An antibody Fv against a bacterial FHA domain-containing protein

The surface this antibody covers is a patch of strands and loops on a bacterial FHA domain-containing protein, mixing hydrophobic and charged side chains.

Here is the target: MSTAAVMSSGFPGPDRRRHRVYVTRNTEYHFRDGFCVAVRDRRTGDFLRGHLALRRRIHGGLKFYLNGAIVPNPGDPQPGEALYFAYEGRDLVTSPLERVDRPEKVLVESYPPLS

Here is the starting Fv: VH: EVQLVESGGGLVQPGGSLRLSCAASGFTFRFSGMNWVRQAPGKGLEWVGEILKKSGTYTTHYAESVKGRFTISRDDSKNSLYLQMNSLKTEDTAVYYCARSYLYADGRGYSVIILDPWGQGTTVTVSS VL: DIVMTQTPLSLSVTPGQPASISCKSSQSVLDSNGATQLNWVLQKPGQSPQRLIYEVSNRFSGVPDRFSGSGSGTDFTLKISRVEAEDVGVYYCMQGLSLPTFGQGTKLEIK

Folding the sequences together gives this model.
């Protein structure tokens, strides 16, 4: 029996599209509905509690050029662009995005609680 | 493209006043912390002060050398940063740059403040 | 204020040779979140300052790999493994732990 077929009927339900992982040089930024819900260190696999990106939304991407130019992308960030978050007092900017993944359900269920 | 353009520099006598402006484009100005940095002729860079964005209550901080004499303000509706300089001294002679500040993160470690980009600068000369 | 002290203040280098610039802070620049608030900025002749290295050793995108940063505690170093003509300018270390302060700058020239 296909649970996925029930989800495609227009009812609200589990929607794997609501979860994304933005992967940068050393960090995974795990999102639900456009808000960062977990941050993971790629080198150790540890979830980073208290990371500045937690509870923030992405406001876009930033492309840095060799001549010093900085070009914002107000849409969904693309590989090669830094992630850009609105943050208290100042913006938060990451290393360049390498890829966007969809997390496995088991990983999503293991996210530490936001505090 | 992100751009910062300073203006309002000029020649002023000691004790005088001058107001600098910085016009911003190419980014959402109201979400950025903003800074003034100066460079006296033939000398190094000296941070002058900052103003945080609205969510940081527009808090300002100043270098001790200018505290009480300089006032930083911003107008988010005009994408503009200002520096009001009063009681000017000859040692205030410098090129004045505006710069955007942001936090840069990479894994566990991150820099709390990066100044980038910088404007082209505007020259203030204080001489008797 | 945290005082940043650079040595040397001037450096003249034959192209292709290495360069090394020291920066010492008057106190630790490690913040409570584990970030070492030490950055390097370059000002090329006739230009505005530009970002070079963040958090001790990390090159910004577009910075050549001949630039490297190292250090811990209060002692930091910027190295250029093979100086090229476009590397001329003034190099500043900068701390961001408290109100920002810069080193005096190190002017790099080609012999």
């Amino acid at each position: 029996m296909s649970t996925a077929a029930v989800m495609s009927s227009g009812f609200p339900g589990p929607d794997r599209r609501r979860h994304r992982v933005y992967v940068t040089r050393n960090t995974e930024y795990h999102f639900r509905d456009g808000f960062c819900v977990a941050v993971r260190d790629r080198r150790t696999g540890d979830f980073l509690r208290g990371h500045l990106a937690l509870r923030r939304r992405i406001h876009g991407g930033l492309k840095f050029y060799l001549n010093g130019a900085i070009v914002p992308n107000p849409g969904d960030p693309q590989p090669g662009e830094a992630l850009y978050f609105a943050y208290e007092g100042r913006d938060l900017v990451t290393s360049p995005l390498e890829r966007v993944d969809r997390p496995e359900k088991v990983l999503v269920e293991s996210y530490p609680p936001l505090s | 493209e992100v751009q910062l353009v300073e203006s309002g520099g000029g020649l002023v006598q000691p004790g005088g006043s001058l107001r600098l402006s910085c016009a911003a484009s190419g980014f959402t100005f109201r979400f950025s912390g903003m800074n003034w940095v100066r460079q006296a002729p033939g000398k190094g860079l000296e941070w002058v002060g900052e103003i945080l964005k609205k969510s940081g209550t527009y808090t300002t901080h100043y270098a001790e050398s200018v505290k009480g004499r300089f006032t930083i303000s911003r107008d988010d509706s005009k994408n503009s940063l200002y520096l009001q300089m009063n009681s000017l001294k000859t040692e205030d002679t410098a090129v004045y740059y505006c710069a955007r500040s942001y936090l840069y993160a990479d894994g566990r470690g991150y820099s709390v403040i990066i100044l980038d980009p910088w404007g082209q600068g505007t020259t203030v000369t204080v001489s008797s | 204020d945290i005082v940043m002290t650079q040595t040397p203040l001037s450096l003249s280098v034959t192209p292709g040779q290495p360069a090394s610039i020291s920066c010492k802070s008057s106190q630790s620049v490690l913040d409570s979140n584990g970030a070492t608030q030490l950055n390097w900025v370059l000002q090329k002749p006739g230009q505005s300052p530009q970002r070079l290295i963040y958090e001790v050793s990390n090159r910004f995108s577009g910075v050549p790999d001949r630039f490297s940063g190292s250090g811990s505690g209060t002692d930091f170093t910027l190295k250029i493994s093979r100086v090229e003509a476009e590397d001329v300018g003034v190099y500043y270390c900068m701390q961001g732990l408290s109100l920002p302060t810069f080193g005096q700058g190190t002017k790099l020239e080609i012999k």

HC and LC mark the antibody's heavy and light chains, each numbered sequentially. Every structure and outcome we discuss is computed, and none is measured. Each round mutates the best design so far, which we call the template.

We begin in CDR-H2 with HC Lys53→Asn. The lysine hydrogen-bonds to the backbone of target Tyr87 and Arg90 and lies along Glu88, Gly89 and Arg90. In silico, the mutant outperforms the start by a wide margin and becomes the template. Asparagine bonds to the backbone of target Tyr87 and Gly89, while HC Ser55 switches its bond from Gly89 to Tyr87. A short amide probably fits this turn better than a long, flexible lysine.

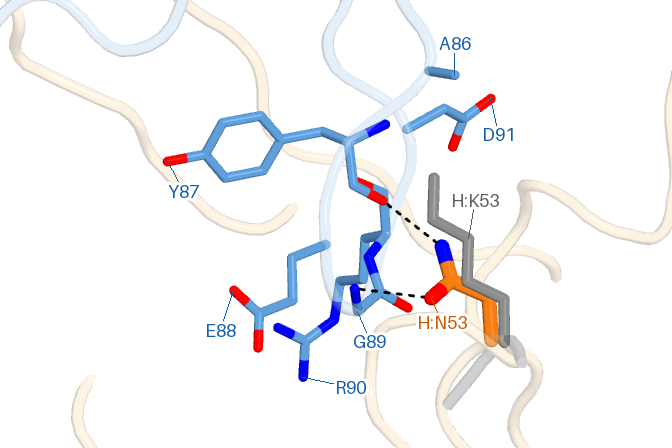
HC Lys53→Asn beside target Ala86 through Asp91, with the old side chain gray, the new one orange and target residues blue. Dashes in these pictures mark polar contacts in a single prediction; the discussion ignores those that don't recur across predictions.

Next comes HC Gly56→Asn, where the glycine only grazes target Glu88 and Gly89. This is expected to reduce affinity sharply, so glycine stays. Asparagine adds no real contact, and HC Asn53 loses its main-chain bond to target Gly89. The loop may need glycine's flexibility to sit properly.

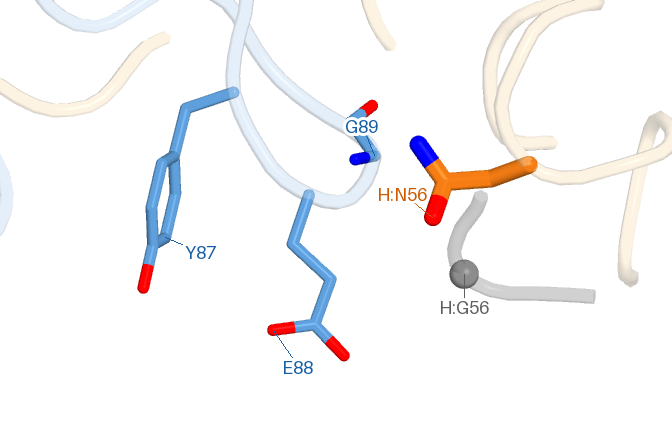
HC Gly56→Asn near target Tyr87, Glu88 and Gly89.

Now we pair HC Leu52→Gln with HC Gly56→His. The leucine rests against target Gly89 and Arg90, with the glycine at the edge of that turn. The pair underperforms badly in silico and is dropped. No reliable bound structure emerges, so we cannot inspect contacts or divide the blame.

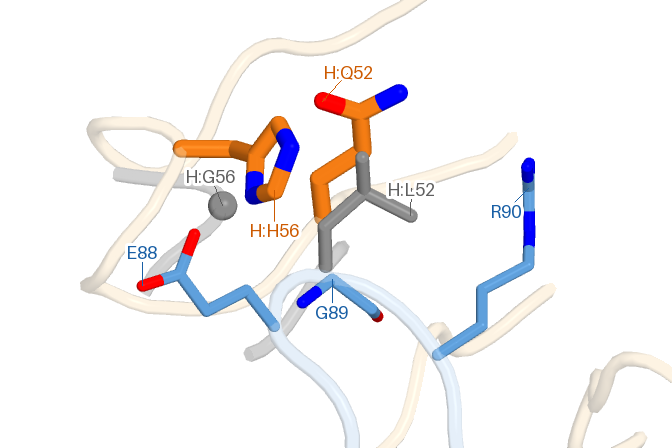
HC Leu52→Gln and Gly56→His with target Glu88, Gly89 and Arg90.

HC Leu52→Met changes that leucine alone, over target Gly89 and Arg90. The mutation is expected to reduce affinity, and we keep leucine. Methionine touches the same residues, but HC Ser55 loses its bond to target Tyr87. Perhaps leucine's branched shape supports the loop better.

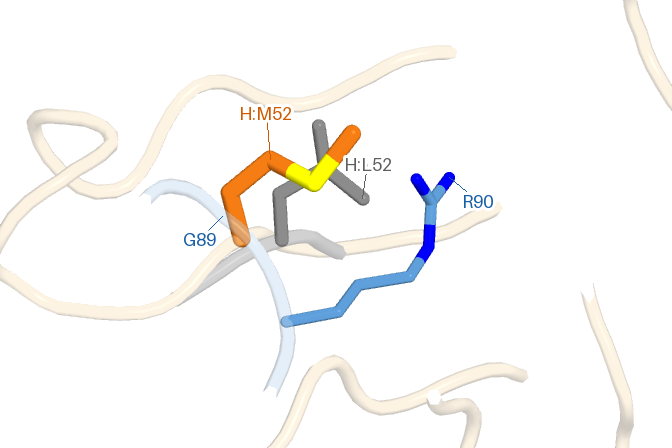
HC Leu52→Met beside target Gly89 and Arg90.

Over in CDR-H3 we have HC Arg108→Asn. In this template the arginine just brushes target Asp41 and Leu48. Predicted affinity is about level, and the template stands. Asparagine makes similarly faint contact with target Arg43 and Leu48, suggesting that this side chain contributes little.

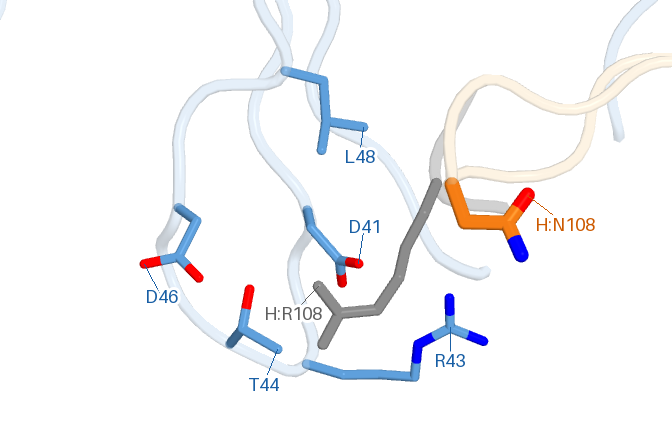
HC Arg108→Asn among target Asp41, Arg43, Asp46 and Leu48.

With HC Asn53→Val, we replace the amide bonded to the backbone of target Tyr87 and Gly89. In silico it underperforms severely, so asparagine remains. The complex cannot be modelled with confidence, but a likely reason is that valine's side chain cannot hydrogen-bond to the turn.

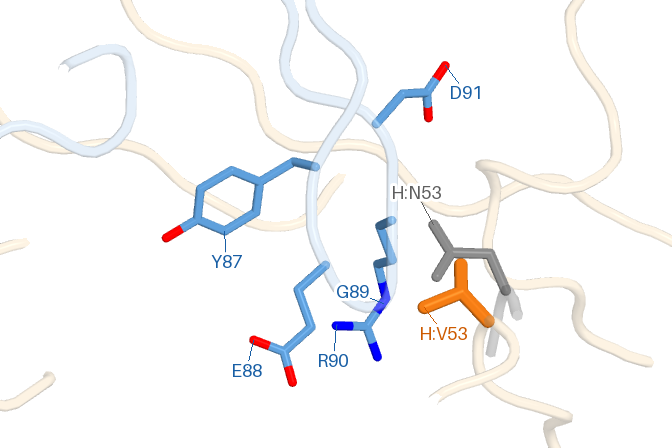
HC Asn53→Val, laid onto the earlier design's pose, beside target Tyr87 through Asp91.

The next round combines HC Ser32→Thr and HC Arg100→Tyr. The serine skims target Gly89 and Asp91, and the arginine forms a salt bridge with Asp91. Together the mutations are expected to enhance affinity, and both enter the template. Threonine remains peripheral, whereas tyrosine both hydrogen-bonds to target Asp91 and lies against it. That packing may outweigh the lost charge pair, though neither mutation is tested alone.

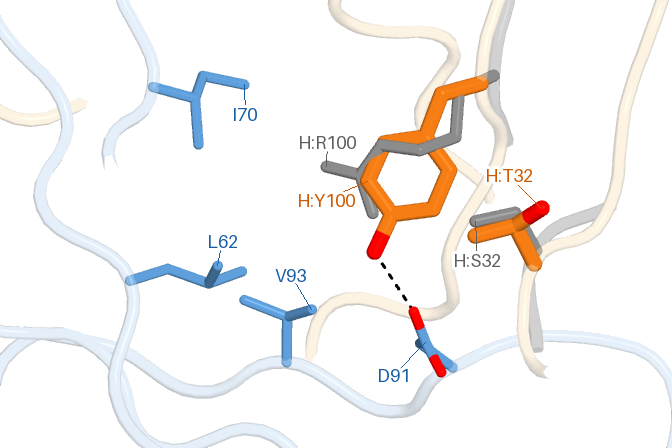
HC Ser32→Thr and Arg100→Tyr with target Leu62, Ile70, Asp91 and Val93.

Consider HC Asn53→Ser with HC Gly56→His. The asparagine holds the backbone of target Tyr87 and Gly89, while the glycine scarcely reaches Gly89. This variant underperforms in silico and is set aside. Histidine leans on target Glu88 and Gly89, and serine bonds to Gly89, but HC positions 53 and 55 both let go of Tyr87. The added packing apparently cannot replace those bonds, although either mutation could be responsible.

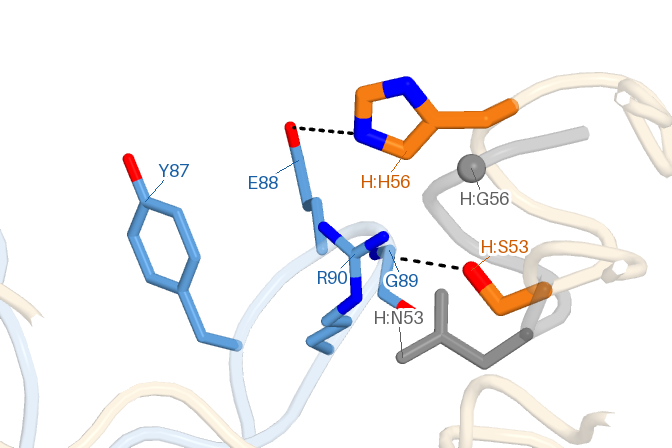
HC Asn53→Ser and Gly56→His along target Tyr87 through Arg90.

HC Ala105→Asp alters a residue whose backbone pairs with that of target Val93 and Ser95. Little change in affinity is expected, and alanine stays. Aspartate gains a hydrogen bond to target His51, but both it and HC Asp106 lose bonds to Ser95. The effects plausibly cancel.

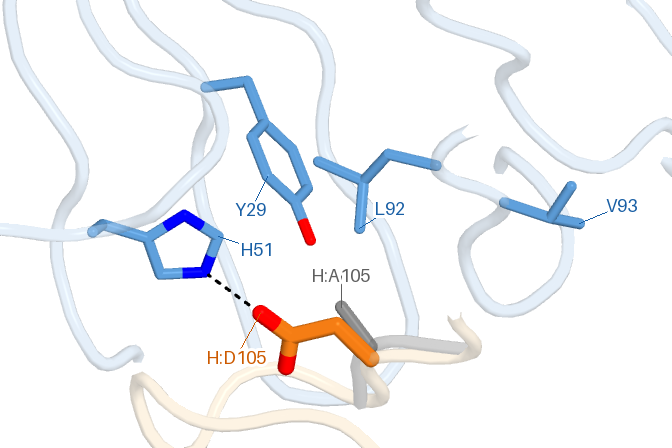
HC Ala105→Asp near target Tyr29, His51, Leu92 and Val93.

We turn to HC Glu50→Arg, where glutamate makes a salt bridge with target Arg90. A large reduction in affinity is predicted, so the template keeps glutamate. There is no trustworthy structure to examine, but placing one positive charge opposite another probably turns attraction into repulsion.

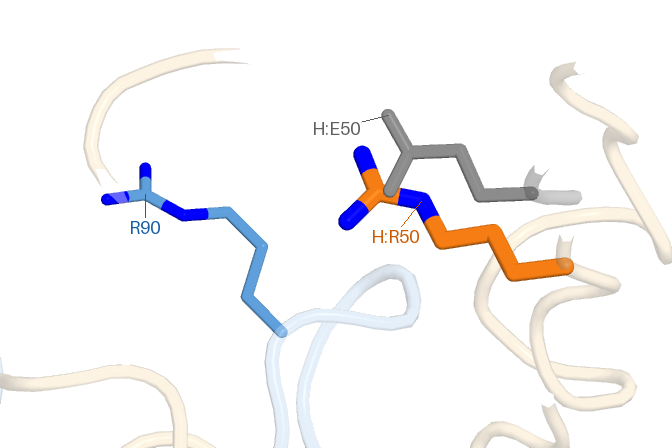
HC Glu50→Arg with target Arg90.

In HC Ser111→Thr, the original serine makes only glancing contact with target Leu52. The mutant outperforms the template in silico and replaces it. Threonine now sits against that leucine, presumably helped by its extra methyl group. New contacts elsewhere may contribute too: HC Phe31 meets target Tyr84, LC Arg59 bonds to target Arg25, and LC Ser61 meets target Pro96.

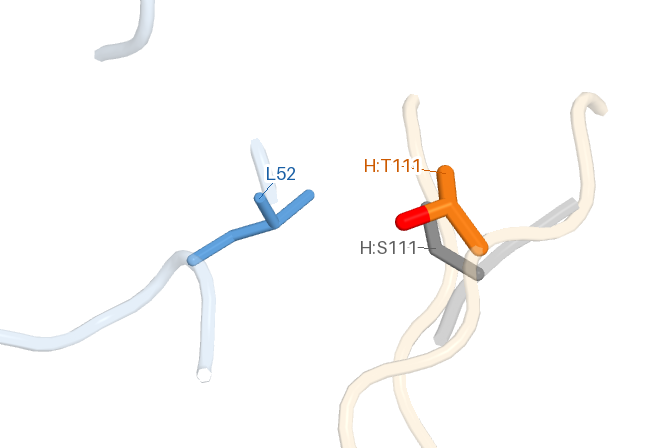
HC Ser111→Thr beside target Leu52.

Then comes HC Gly107→Ser, at a glycine whose backbone bonds to target Thr27. The two designs perform about equally in silico, and glycine is retained. Serine keeps that bond and adds one to target Asp41, but HC Thr111 loses its packing against target Leu52, possibly offsetting the gain.

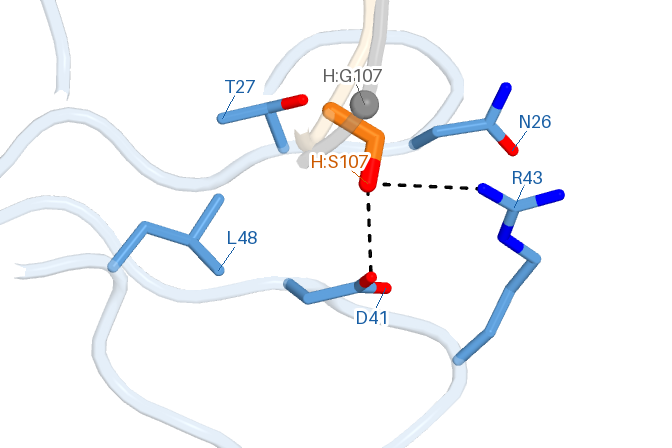
HC Gly107→Ser near target Asn26, Thr27, Asp41 and Arg43.

Another round joins HC Phe31→Met and HC Glu50→Asp. The phenylalanine lies against target His59, Tyr84 and Ala86, and the glutamate pairs with Arg90. Expected affinity hardly moves, and neither mutation is adopted. Both replacements keep those contacts, suggesting that chemical character matters more here than exact shape.

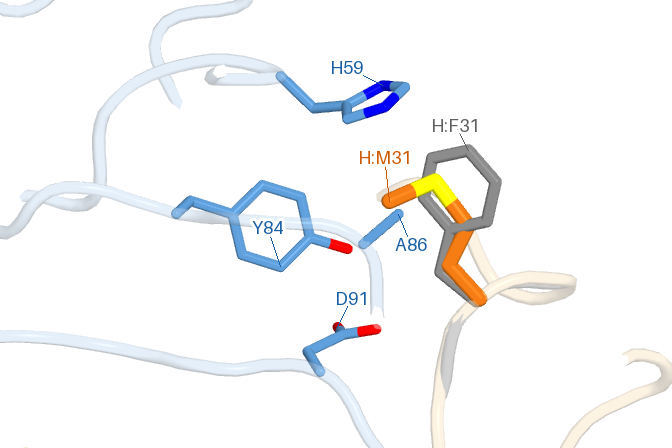
HC Phe31→Met among target His59, Tyr84, Ala86 and Asp91.

Now take HC Arg108→Lys. In the current template, arginine forms salt bridges with target Asp41 and Asp46 and rests on Leu48. In silico the result is roughly a tie, so arginine stays. Lysine keeps only the Leu48 contact, which suggests that those bridges add little.

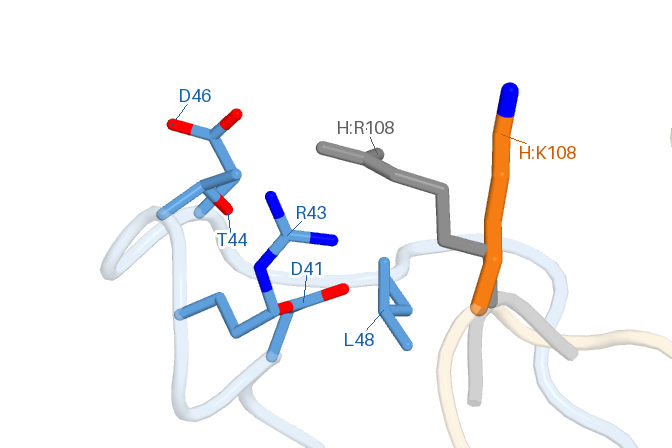
HC Arg108→Lys with target Asp41, Arg43, Asp46 and Leu48.

The best design overall carries HC Ser32→Thr, Lys53→Asn, Arg100→Tyr and Ser111→Thr. It far outperforms the start in silico, with a confidently modelled interface.

Here is its sequence: VH: EVQLVESGGGLVQPGGSLRLSCAASGFTFRFTGMNWVRQAPGKGLEWVGEILNKSGTYTTHYAESVKGRFTISRDDSKNSLYLQMNSLKTEDTAVYYCAYSYLYADGRGYTVIILDPWGQGTTVTVSS VL: DIVMTQTPLSLSVTPGQPASISCKSSQSVLDSNGATQLNWVLQKPGQSPQRLIYEVSNRFSGVPDRFSGSGSGTDFTLKISRVEAEDVGVYYCMQGLSLPTFGQGTKLEIK

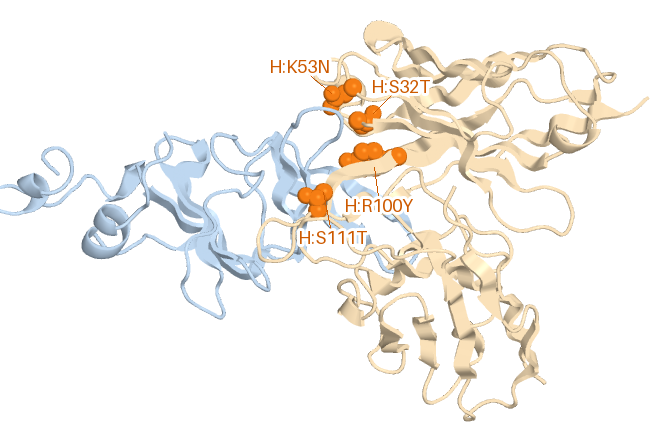
The whole final complex, with the target pale blue, the binder pale orange and side chains that differ from the start as orange spheres.

So what does this target want? The predictions favor a binder that grips target Tyr87 through Ser95, with HC Leu103 and Ala105 pairing backbone to backbone. Around the turn, they favor an acid at HC 50 facing target Arg90, leucine at HC 52, a short amide at HC 53 and glycine at HC 56. They also favor HC Tyr100 against target Asp91, tested only together with HC Thr32, and HC Thr111 against target Leu52.

HC 31 appears to accept another hydrophobic side chain, and HC 108 is tolerant, while extra side-chain hydrogen bonds from HC 105 or 107 bring no predicted gain. What the predictions disfavor is disturbing CDR-H2: a positive charge at HC 50, replacing leucine at HC 52, losing hydrogen bonds at HC 53, or adding bulk at HC 56.